The target is a VWA-like domain-containing protein from a Gammaproteobacteria bacterium.

Target sequence: MIVAVDTSGSISETEIEQFISEIDAIKSLLRARITLLACDAGLAPDCPWVFESWDEFRLPGNIIGGGGTRFTPVFDWADMQDSAPDLLVYFTDADGPFPQQMPQYPVLWLVKGKTAVPWGQRVQLN

Starting nanobody, numbered sequentially along the chain: QVQLVETGGGSVQAGDSLTLSCAASERIENIFIVGWYRQVPGKEREPVAALILQNDYTNYADSVEGRFTISRDNAKNTMYLRMSSLKPEDTAVYYCAAYVEPRRDPFRTYWGQGTQVTVSS

Predicted structure:
């Protein structure tokens, strides 16, 4: 599965713990291999980070952000891969321009704050 | 308030088949992932099978692949685990779980109370 993190703003320690908790629940249920992406206005230069189904999931300490908010680069990256993900999970405050078309695979938005998403499944964090 | 209830557990001989059922106390909207887990006393609960409802993606533990099948019946709002070629090492308490989006609350994982499966040599 793909896990994307919106790095356009600061993420509190509480928000990180909540996000990790939800990803751990999903990872445990699916026994999933995780491909982690970080994105502000574009993808972080060091992504992807890969976690095997038996690895502990954690955010890398060197995630760099603050350059704006766009979600499309994550979905463009996913479209370039040889196969679609079984699931894409996106952690964000949902405050930015969205792709106009929903992808063919399930998308789960883990949302901090109150902003709605135009498509996919919305999970409220906090 | 959603409750999951497992049924179909029991004692069988090695090589037998058994089908577990998992029913919700009321219709659950926005179920995203369903799964089966098992626990041997003194050990951590381990995943057995999972199903993503949107695309019918399934995943199985290596130890049960080819022997166990997860499925659902939308008309009855019931999930199943069909277990064939049972082995003594399959002896455990089996739990069903559902990862759901509550209408007004964050997604939650709901767990059943468990059903015992015992496989004798």
């Amino acid at each position: 599965m793909i896990v994307a993190v919106d790095t356009s703003g600061s993420i509190s320690e509480t928000e990180i713990e909540q996000f990790i908790s939800e990803i751990d629940a999903i990872k445990s249920l699916l026994r999933a291999r995780i491909t982690l992406l970080a994105c502000d206005a574009g993808l972080a230069p060091d992504c992807p980070w890969v976690f095997e189904s038996w690895d502990e999931f954690r955010l890398p300490g060197n995630i760099i952000g603050g350059g704006g908010t766009r979600f499309t680069p994550v979905f463009d990256w996913a479209d370039m891969q040889d196969s679609a993900p079984d699931l894409l999970v996106y952690f964000t405050d949902a405050d930015g321009p969205f792709p106009q078309q929903m992808p063919q695979y399930p998308v789960l938005w883990l949302v901090k704050g109150k902003t709605a998403v135009p498509w996919g499944q919305r999970v409220q964090l906090n | 308030q959603v409750q999951l209830v497992e049924t179909g557990g029991g004692s069988v001989q090695a090589g037998d088949s058994l089908t577990l059922s998992c029913a919700a106390s009321e219709r659950i909207e926005n179920i995203f992932i369903v799964g089966w887990y098992r626990q041997v006393p003194g050990k951590e609960r381990e995943p057995v099978a999972a199903l993503i409802l949107q695309n019918d993606y399934t995943n199985y533990a290596d130890s049960v692949e080819g022997r166990f099948t997860i499925s659902r019946d939308n008309a009855k709002n019931t999930m199943y685990l069909r277990m064939s070629s049972l082995k003594p090492e399959d002896t455990a308490v089996y739990y069903c779980a559902a990862y759901v989006e509550p209408r007004r609350d964050p997604f939650r994982t709901y767990w059943g109370q468990g059903t015992q499966v015992t496989v004798s040599s």

The structures and binding effects that follow may be plausible, but all are predicted and none measured.

## Step 1: Positions 33, 57 and 107

We mutate the binder with I33V, Y57L and F107Y, and it ranks far worse than the start. In the starting complex, I33 in CDR1 rests on the target's helical L29 and L30, Y57 in CDR2 lies against target D86, and F107 in CDR3 meets target V123. The variant yields no reliable pose. Trimming two packing side chains may be the trouble, but we cannot separate the three mutations. The start remains our best so far, the incumbent.

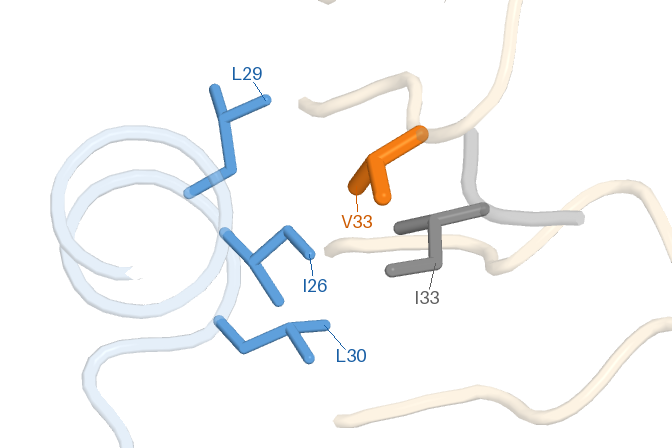
I33V beside target I26, L29 and L30, with the old side chain gray, the new one orange and target residues blue. Each close-up shows one of several predicted models, with close polar atoms joined by dashes; the text follows the consensus of the predictions, so the two can differ.

## Step 2: Positions 53 and 108

The calculation strongly favors L53V with R108G. Binder position 53 has no lasting target contact either way, and position 108 only grazes target E22, before and after. Yet the binder shifts: its F32 trades target L87 and P106 for V123, and its Y99 adds packing against target E22 and A25. The effect seems indirect, perhaps through the way the loops settle. Both mutations enter the new incumbent.

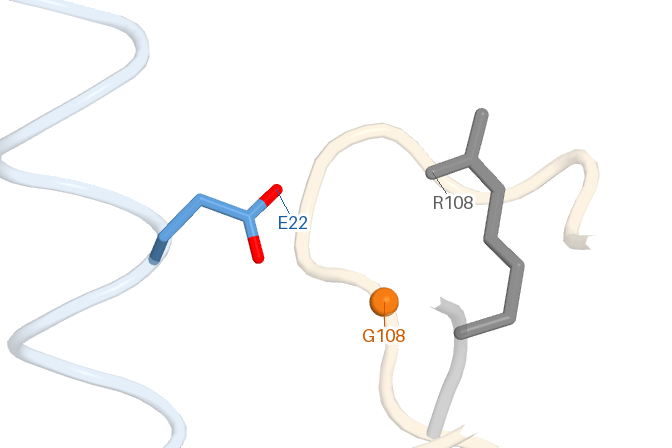
R108G with target E22.

## Step 3: Positions 32, 99 and 107

F32L, Y99I and F107M together rank worse. The binder's L32 reaches the same target residues as phenylalanine did, L108, Q121 and V123, and its M107 gains packing on target E22, L110 and V123 as the pose moves. Its I99 still covers target A25, I26 and L29, but lacks a hydroxyl and loses the hydrogen bond to E22. That loss, or the removal of aromatic rings, may outweigh the gains. We keep the incumbent.

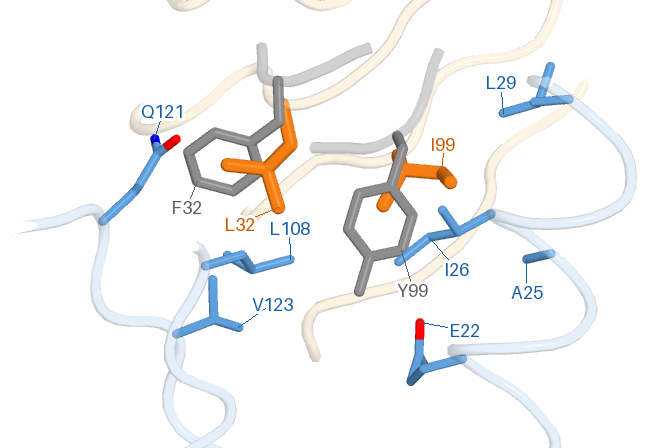
Y99I and F32L among target E22, A25, I26, L29, L108, Q121 and V123.

## Step 4: Positions 54 and 104

With Q54L and R104Q, the design ranks better. In CDR2, Q54 lay against target P106; L54 instead leans on the target's strand residue Q121 and hydrogen-bonds to it through its own backbone. In CDR3, R104 had no regular partner, whereas Q104 hydrogen-bonds to target Q18 and the backbone of target N126. The binder's N55 also gains a bond to Q121. Either loop could account for the improvement, and we carry both mutations forward.

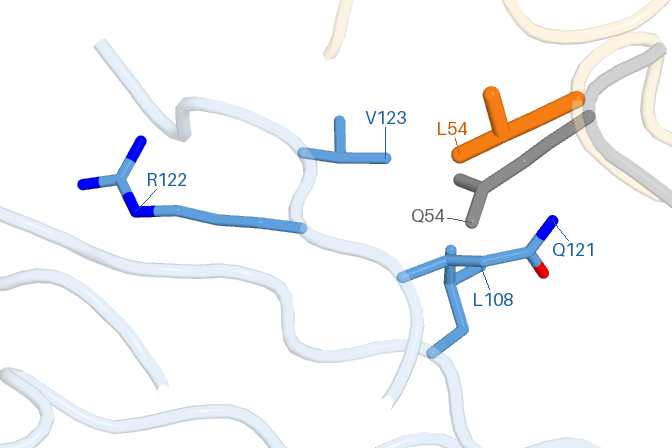
Q54L near target L108, Q121, R122 and V123, with the old binder overlaid on the new pose.

## Step 5: Positions 57, 59 and 99

Next come Y57K, N59S and Y99A, which the calculation strongly disfavors. In the incumbent, Y57 spreads over target M1, L30, D86 and L87, hydrogen-bonding to D86. The binder's N59 bonds to the backbone of target L30 and R31, and its Y99 bonds to E22 while covering A25 and L29. No dependable pose emerges for the variant. Removing two rings and shortening a hydrogen-bonding side chain probably takes away too much at once, so none is kept.

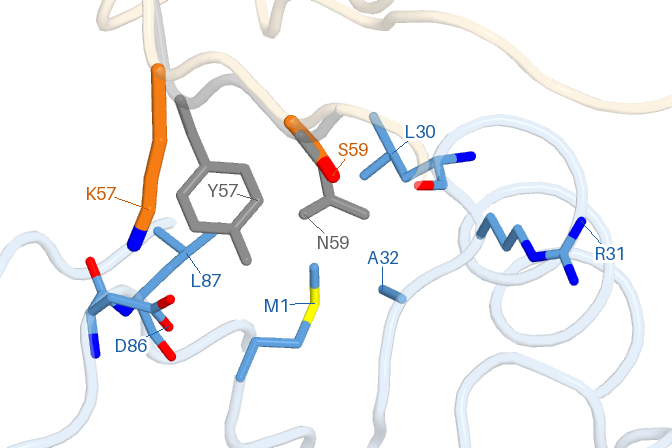
Y57K and N59S, with the variant overlaid on the earlier pose, beside target M1, L30, R31, A32, D86 and L87.

## Step 6: Positions 32, 99 and 103

The combination F32W, Y99E and R103N ranks far worse. The binder's larger W32 keeps target I26 and L110 but loses L108. Its N103 gives up a backbone bond to target E22 and lies against L125 and N126. Its E99 replaces tyrosine's hydrogen bond to E22 with a negative charge close to that acid, making repulsion a likely contributor. The incumbent stands.

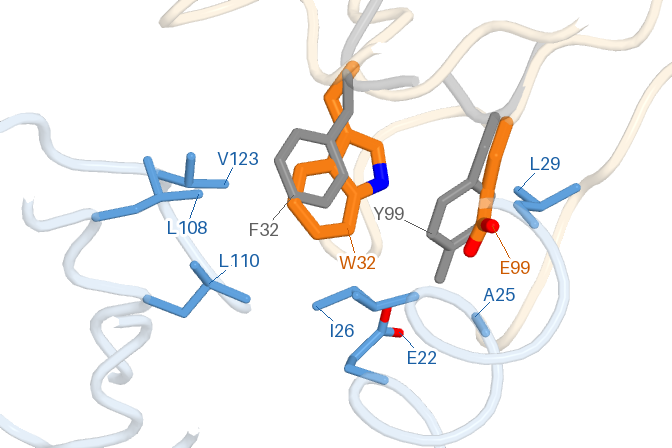
F32W and Y99E with target E22, A25, I26, L29, L108, L110 and V123.

## Step 7: Positions 101 and 104

E101D paired with Q104P is disfavored by the calculation. The binder's E101 had no consistent contact, while D101 touches target V123 and bonds to the backbone of Q124. Its P104, however, loses glutamine's contacts with target Q18 and N126. The pose also moves, taking binder F32 off target I26 and L110. That lost hydrophobic packing may matter as much as the local changes. We drop the pair.

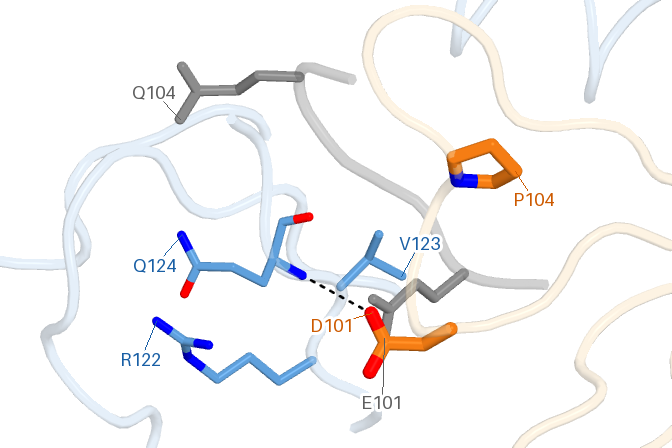
Q104P and E101D with target R122, V123 and Q124, the old binder overlaid on the new pose.

## Step 8: Positions 33, 54 and 99

When we make I33V, L54I and Y99R, the binder ranks worse. Its I54 keeps the backbone bond to target Q121 and adds packing on L108 and V123. Its R99 forms a salt bridge with target E22 and still covers A25 and L29. Its shorter V33 holds target L29 but no longer reaches I26. That gap, or the loss of the tyrosine ring, could be the cost; a salt bridge does not guarantee a gain. The incumbent is unchanged.

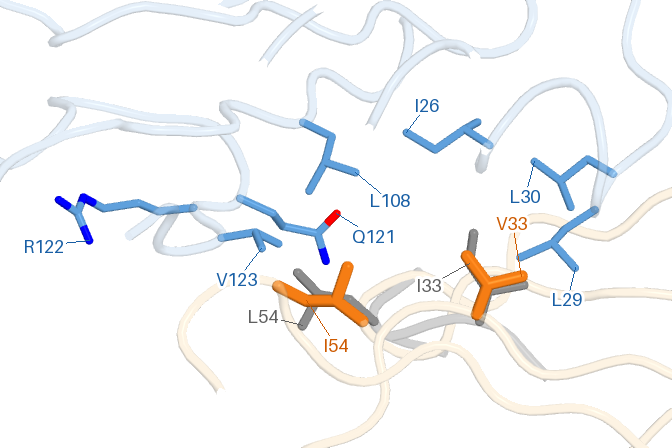
L54I and I33V among target I26, L29, L30, L108, Q121, R122 and V123.

## Step 9: Positions 55, 103 and 104

The calculation favors N55S, R103T and Q104P together. The binder's S55 loses asparagine's hydrogen bond to target Q121, and its T103 preserves the backbone bond to target E22. Its P104 rests on target Q18 but gives up glutamine's hydrogen bonds. These contacts do not explain the gain, though proline and threonine might steady CDR3. Q104P was also part of the worse variant in step 7, so its company appears to matter. All three join the incumbent.

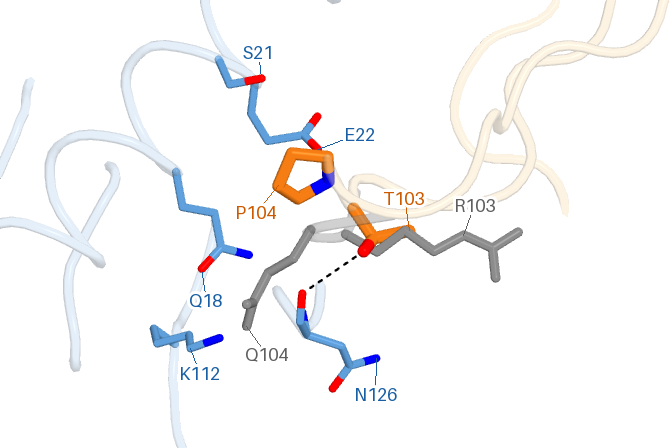
Q104P and R103T near target Q18, S21, E22, K112 and N126.

## Step 10: Positions 54 and 103

L54Q and T103R restore two starting residues, and the design ranks about the same. The binder's Q54 lies against target Q121 and V123, losing L108 and the backbone bond to Q121. Its R103 merely brushes target E22 and N126, without threonine's backbone bond. Unless the effects cancel, neither the two side chains nor their bonds seem essential here. We retain L54 and T103.

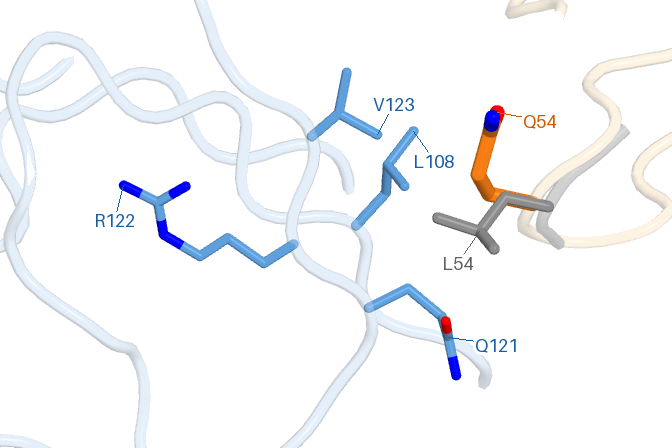
L54Q with target L108, Q121, R122 and V123.

## Step 11: Positions 32, 55 and 104

A variant carrying F32K, S55K and P104F ranks far worse. In the incumbent, F32 sits among target I26, L108, L110 and V123, S55 skims target L87 and Q121, and P104 meets target Q18. The variant cannot be placed with confidence. Putting a charge into F32's hydrophobic surroundings is a plausible cause, although both other mutations add bulk. We discard all three.

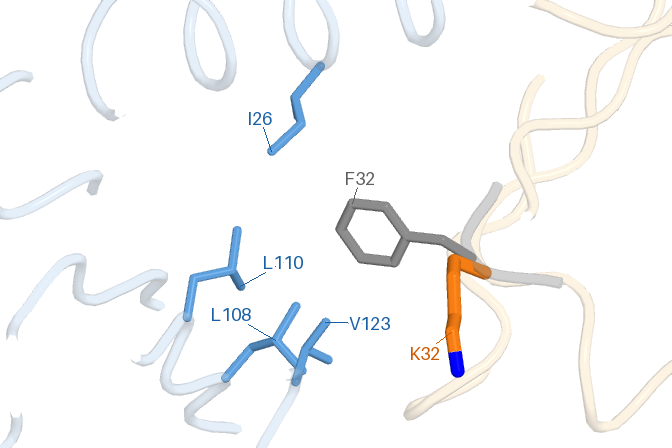
F32K beside target I26, L108, L110 and V123, with the variant overlaid on the earlier pose.

## Step 12: Positions 102, 103 and 105

Within CDR3, P102V, T103S and D105G are disfavored as a set. The binder's P102 nestled against target E22, V123 and L125, its T103 made the backbone bond to E22, and its D105 had no stable contact. All three replacements only graze target N126. Losing proline while adding glycine may loosen the loop, and new packing by binder I33 and F107 apparently fails to compensate. The incumbent stays.

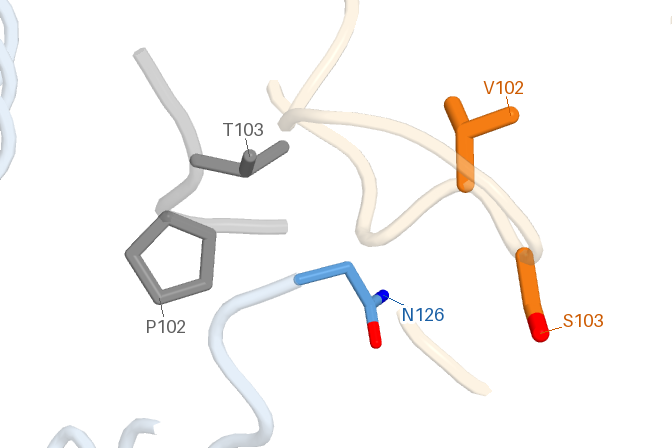
P102V and T103S with target N126, the old binder overlaid on the new pose.

## Step 13: Positions 54, 59 and 102

For L54G, N59Q and P102D, the ranking is far worse. The binder's G54 hardly reaches target Q121, its longer Q59 loses the bonds to the backbone of target L30 and R31, and its D102 has none of proline's packing. The pose shifts, pulling binder A50 and I52 off target L30. Several parts of the interface seem to give way together, and nothing is carried forward.

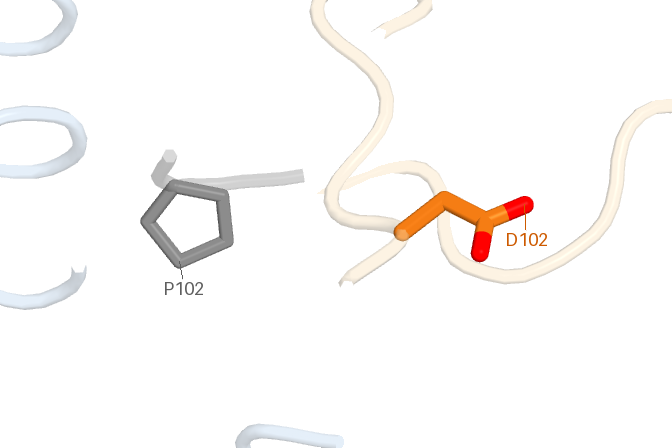
P102D, with the old binder overlaid on the new pose and no target residue near enough to draw.

## Step 14: Positions 59 and 101

N59D with E101K is strongly disfavored by the calculation. At binder position 101, both side chains just brush target N126. At 59, aspartate matches asparagine's size but cannot donate a side-chain hydrogen bond, and the bonds to the backbone of target L30 and R31 disappear. Binder Y57 also loses target L30. This points toward N59D, without isolating it. We stay with the incumbent.

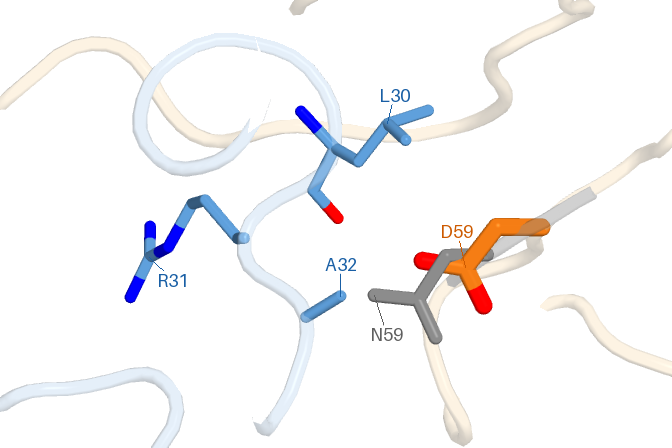
N59D beside target L30, R31 and A32.

## Step 15: Positions 33 and 103

Making I33A and T103G gives a design that ranks far worse. The binder's I33 packed against target I26 and L29, whereas alanine scarcely reaches L29. Its G103 moves the backbone bond from target E22 to N126. Meanwhile, binder P102 loses target E22 and V123, and binder E101 approaches the like-charged E22. A packing gap and a rearranged CDR3 may both contribute. Neither mutation is kept.

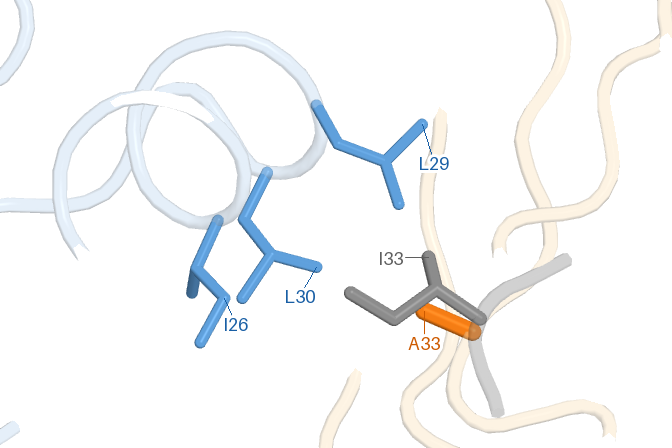
I33A with target I26, L29 and L30.

## Step 16: Positions 52 and 57

The calculation strongly disfavors I52T with Y57D. In the incumbent, I52 and Y57 both cover target L30, and Y57 also meets target M1, D86 and L87. The variant has no trustworthy pose. Both mutations remove hydrophobic surface, and aspartate could put a negative charge near D86. The incumbent holds.

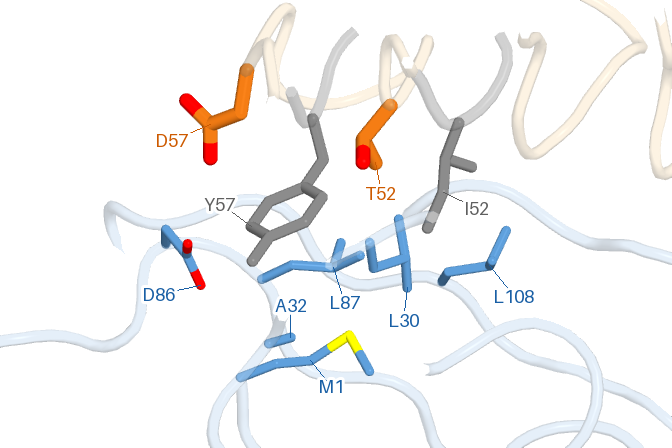
Y57D and I52T among target M1, L30, A32, D86, L87 and L108.

## What this target wants

The best design overall comes from step 9. It carries L53V, Q54L, N55S, R103T, R104P and R108G, ranks far better than the start, and has a confidently predicted interface.

Final sequence: QVQLVETGGGSVQAGDSLTLSCAASERIENIFIVGWYRQVPGKEREPVAALIVLSDYTNYADSVEGRFTISRDNAKNTMYLRMSSLKPEDTAVYYCAAYVEPTPDPFGTYWGQGTQVTVSS

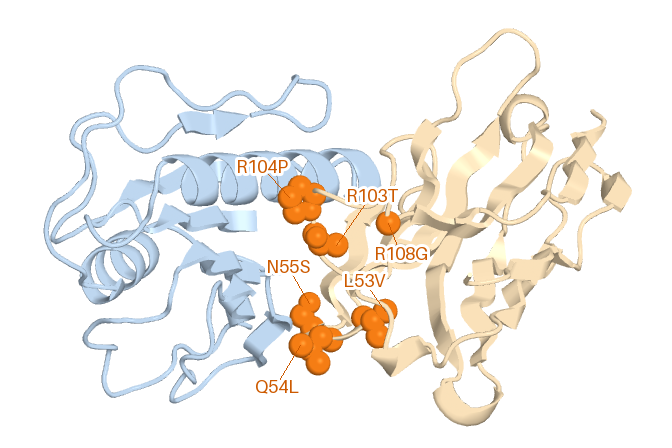
The final complex, with the target pale blue, the binder pale orange and side chains that differ from the start as orange spheres.

Because mutations always came in groups, preferences at single positions are inferences. The predictions favor hydrophobic coverage of the target's helix at I26, L29 and L30 and its strands at L108, L110 and V123. The binder supplies this with an aromatic F32, a full-sized I33, A50 and I52 on L30, and the ring of Y57 spanning M1, L30, D86 and L87.

They also favor neutral hydrogen-bonding groups around that core. Binder N59 bonds to the backbone of target L30 and R31, and Y99 bonds to target E22 while covering A25 and L29. Framework Y37, never varied, bonds to the backbone of target L29. In CDR3, the preferred design sets P102 against target E22, V123 and L125, and P104 against Q18. Binder positions 54 and 103 appear more tolerant, though variants with glycine at either rank far worse.

The predictions argue against shrinking the core side chains, placing charge in the hydrophobic patch, bringing acids near target E22 or D86, or changing the length or donor ability of N59. Finally, look beyond direct contacts: the largest predicted gain comes from L53V with R108G, at positions that hardly meet the target.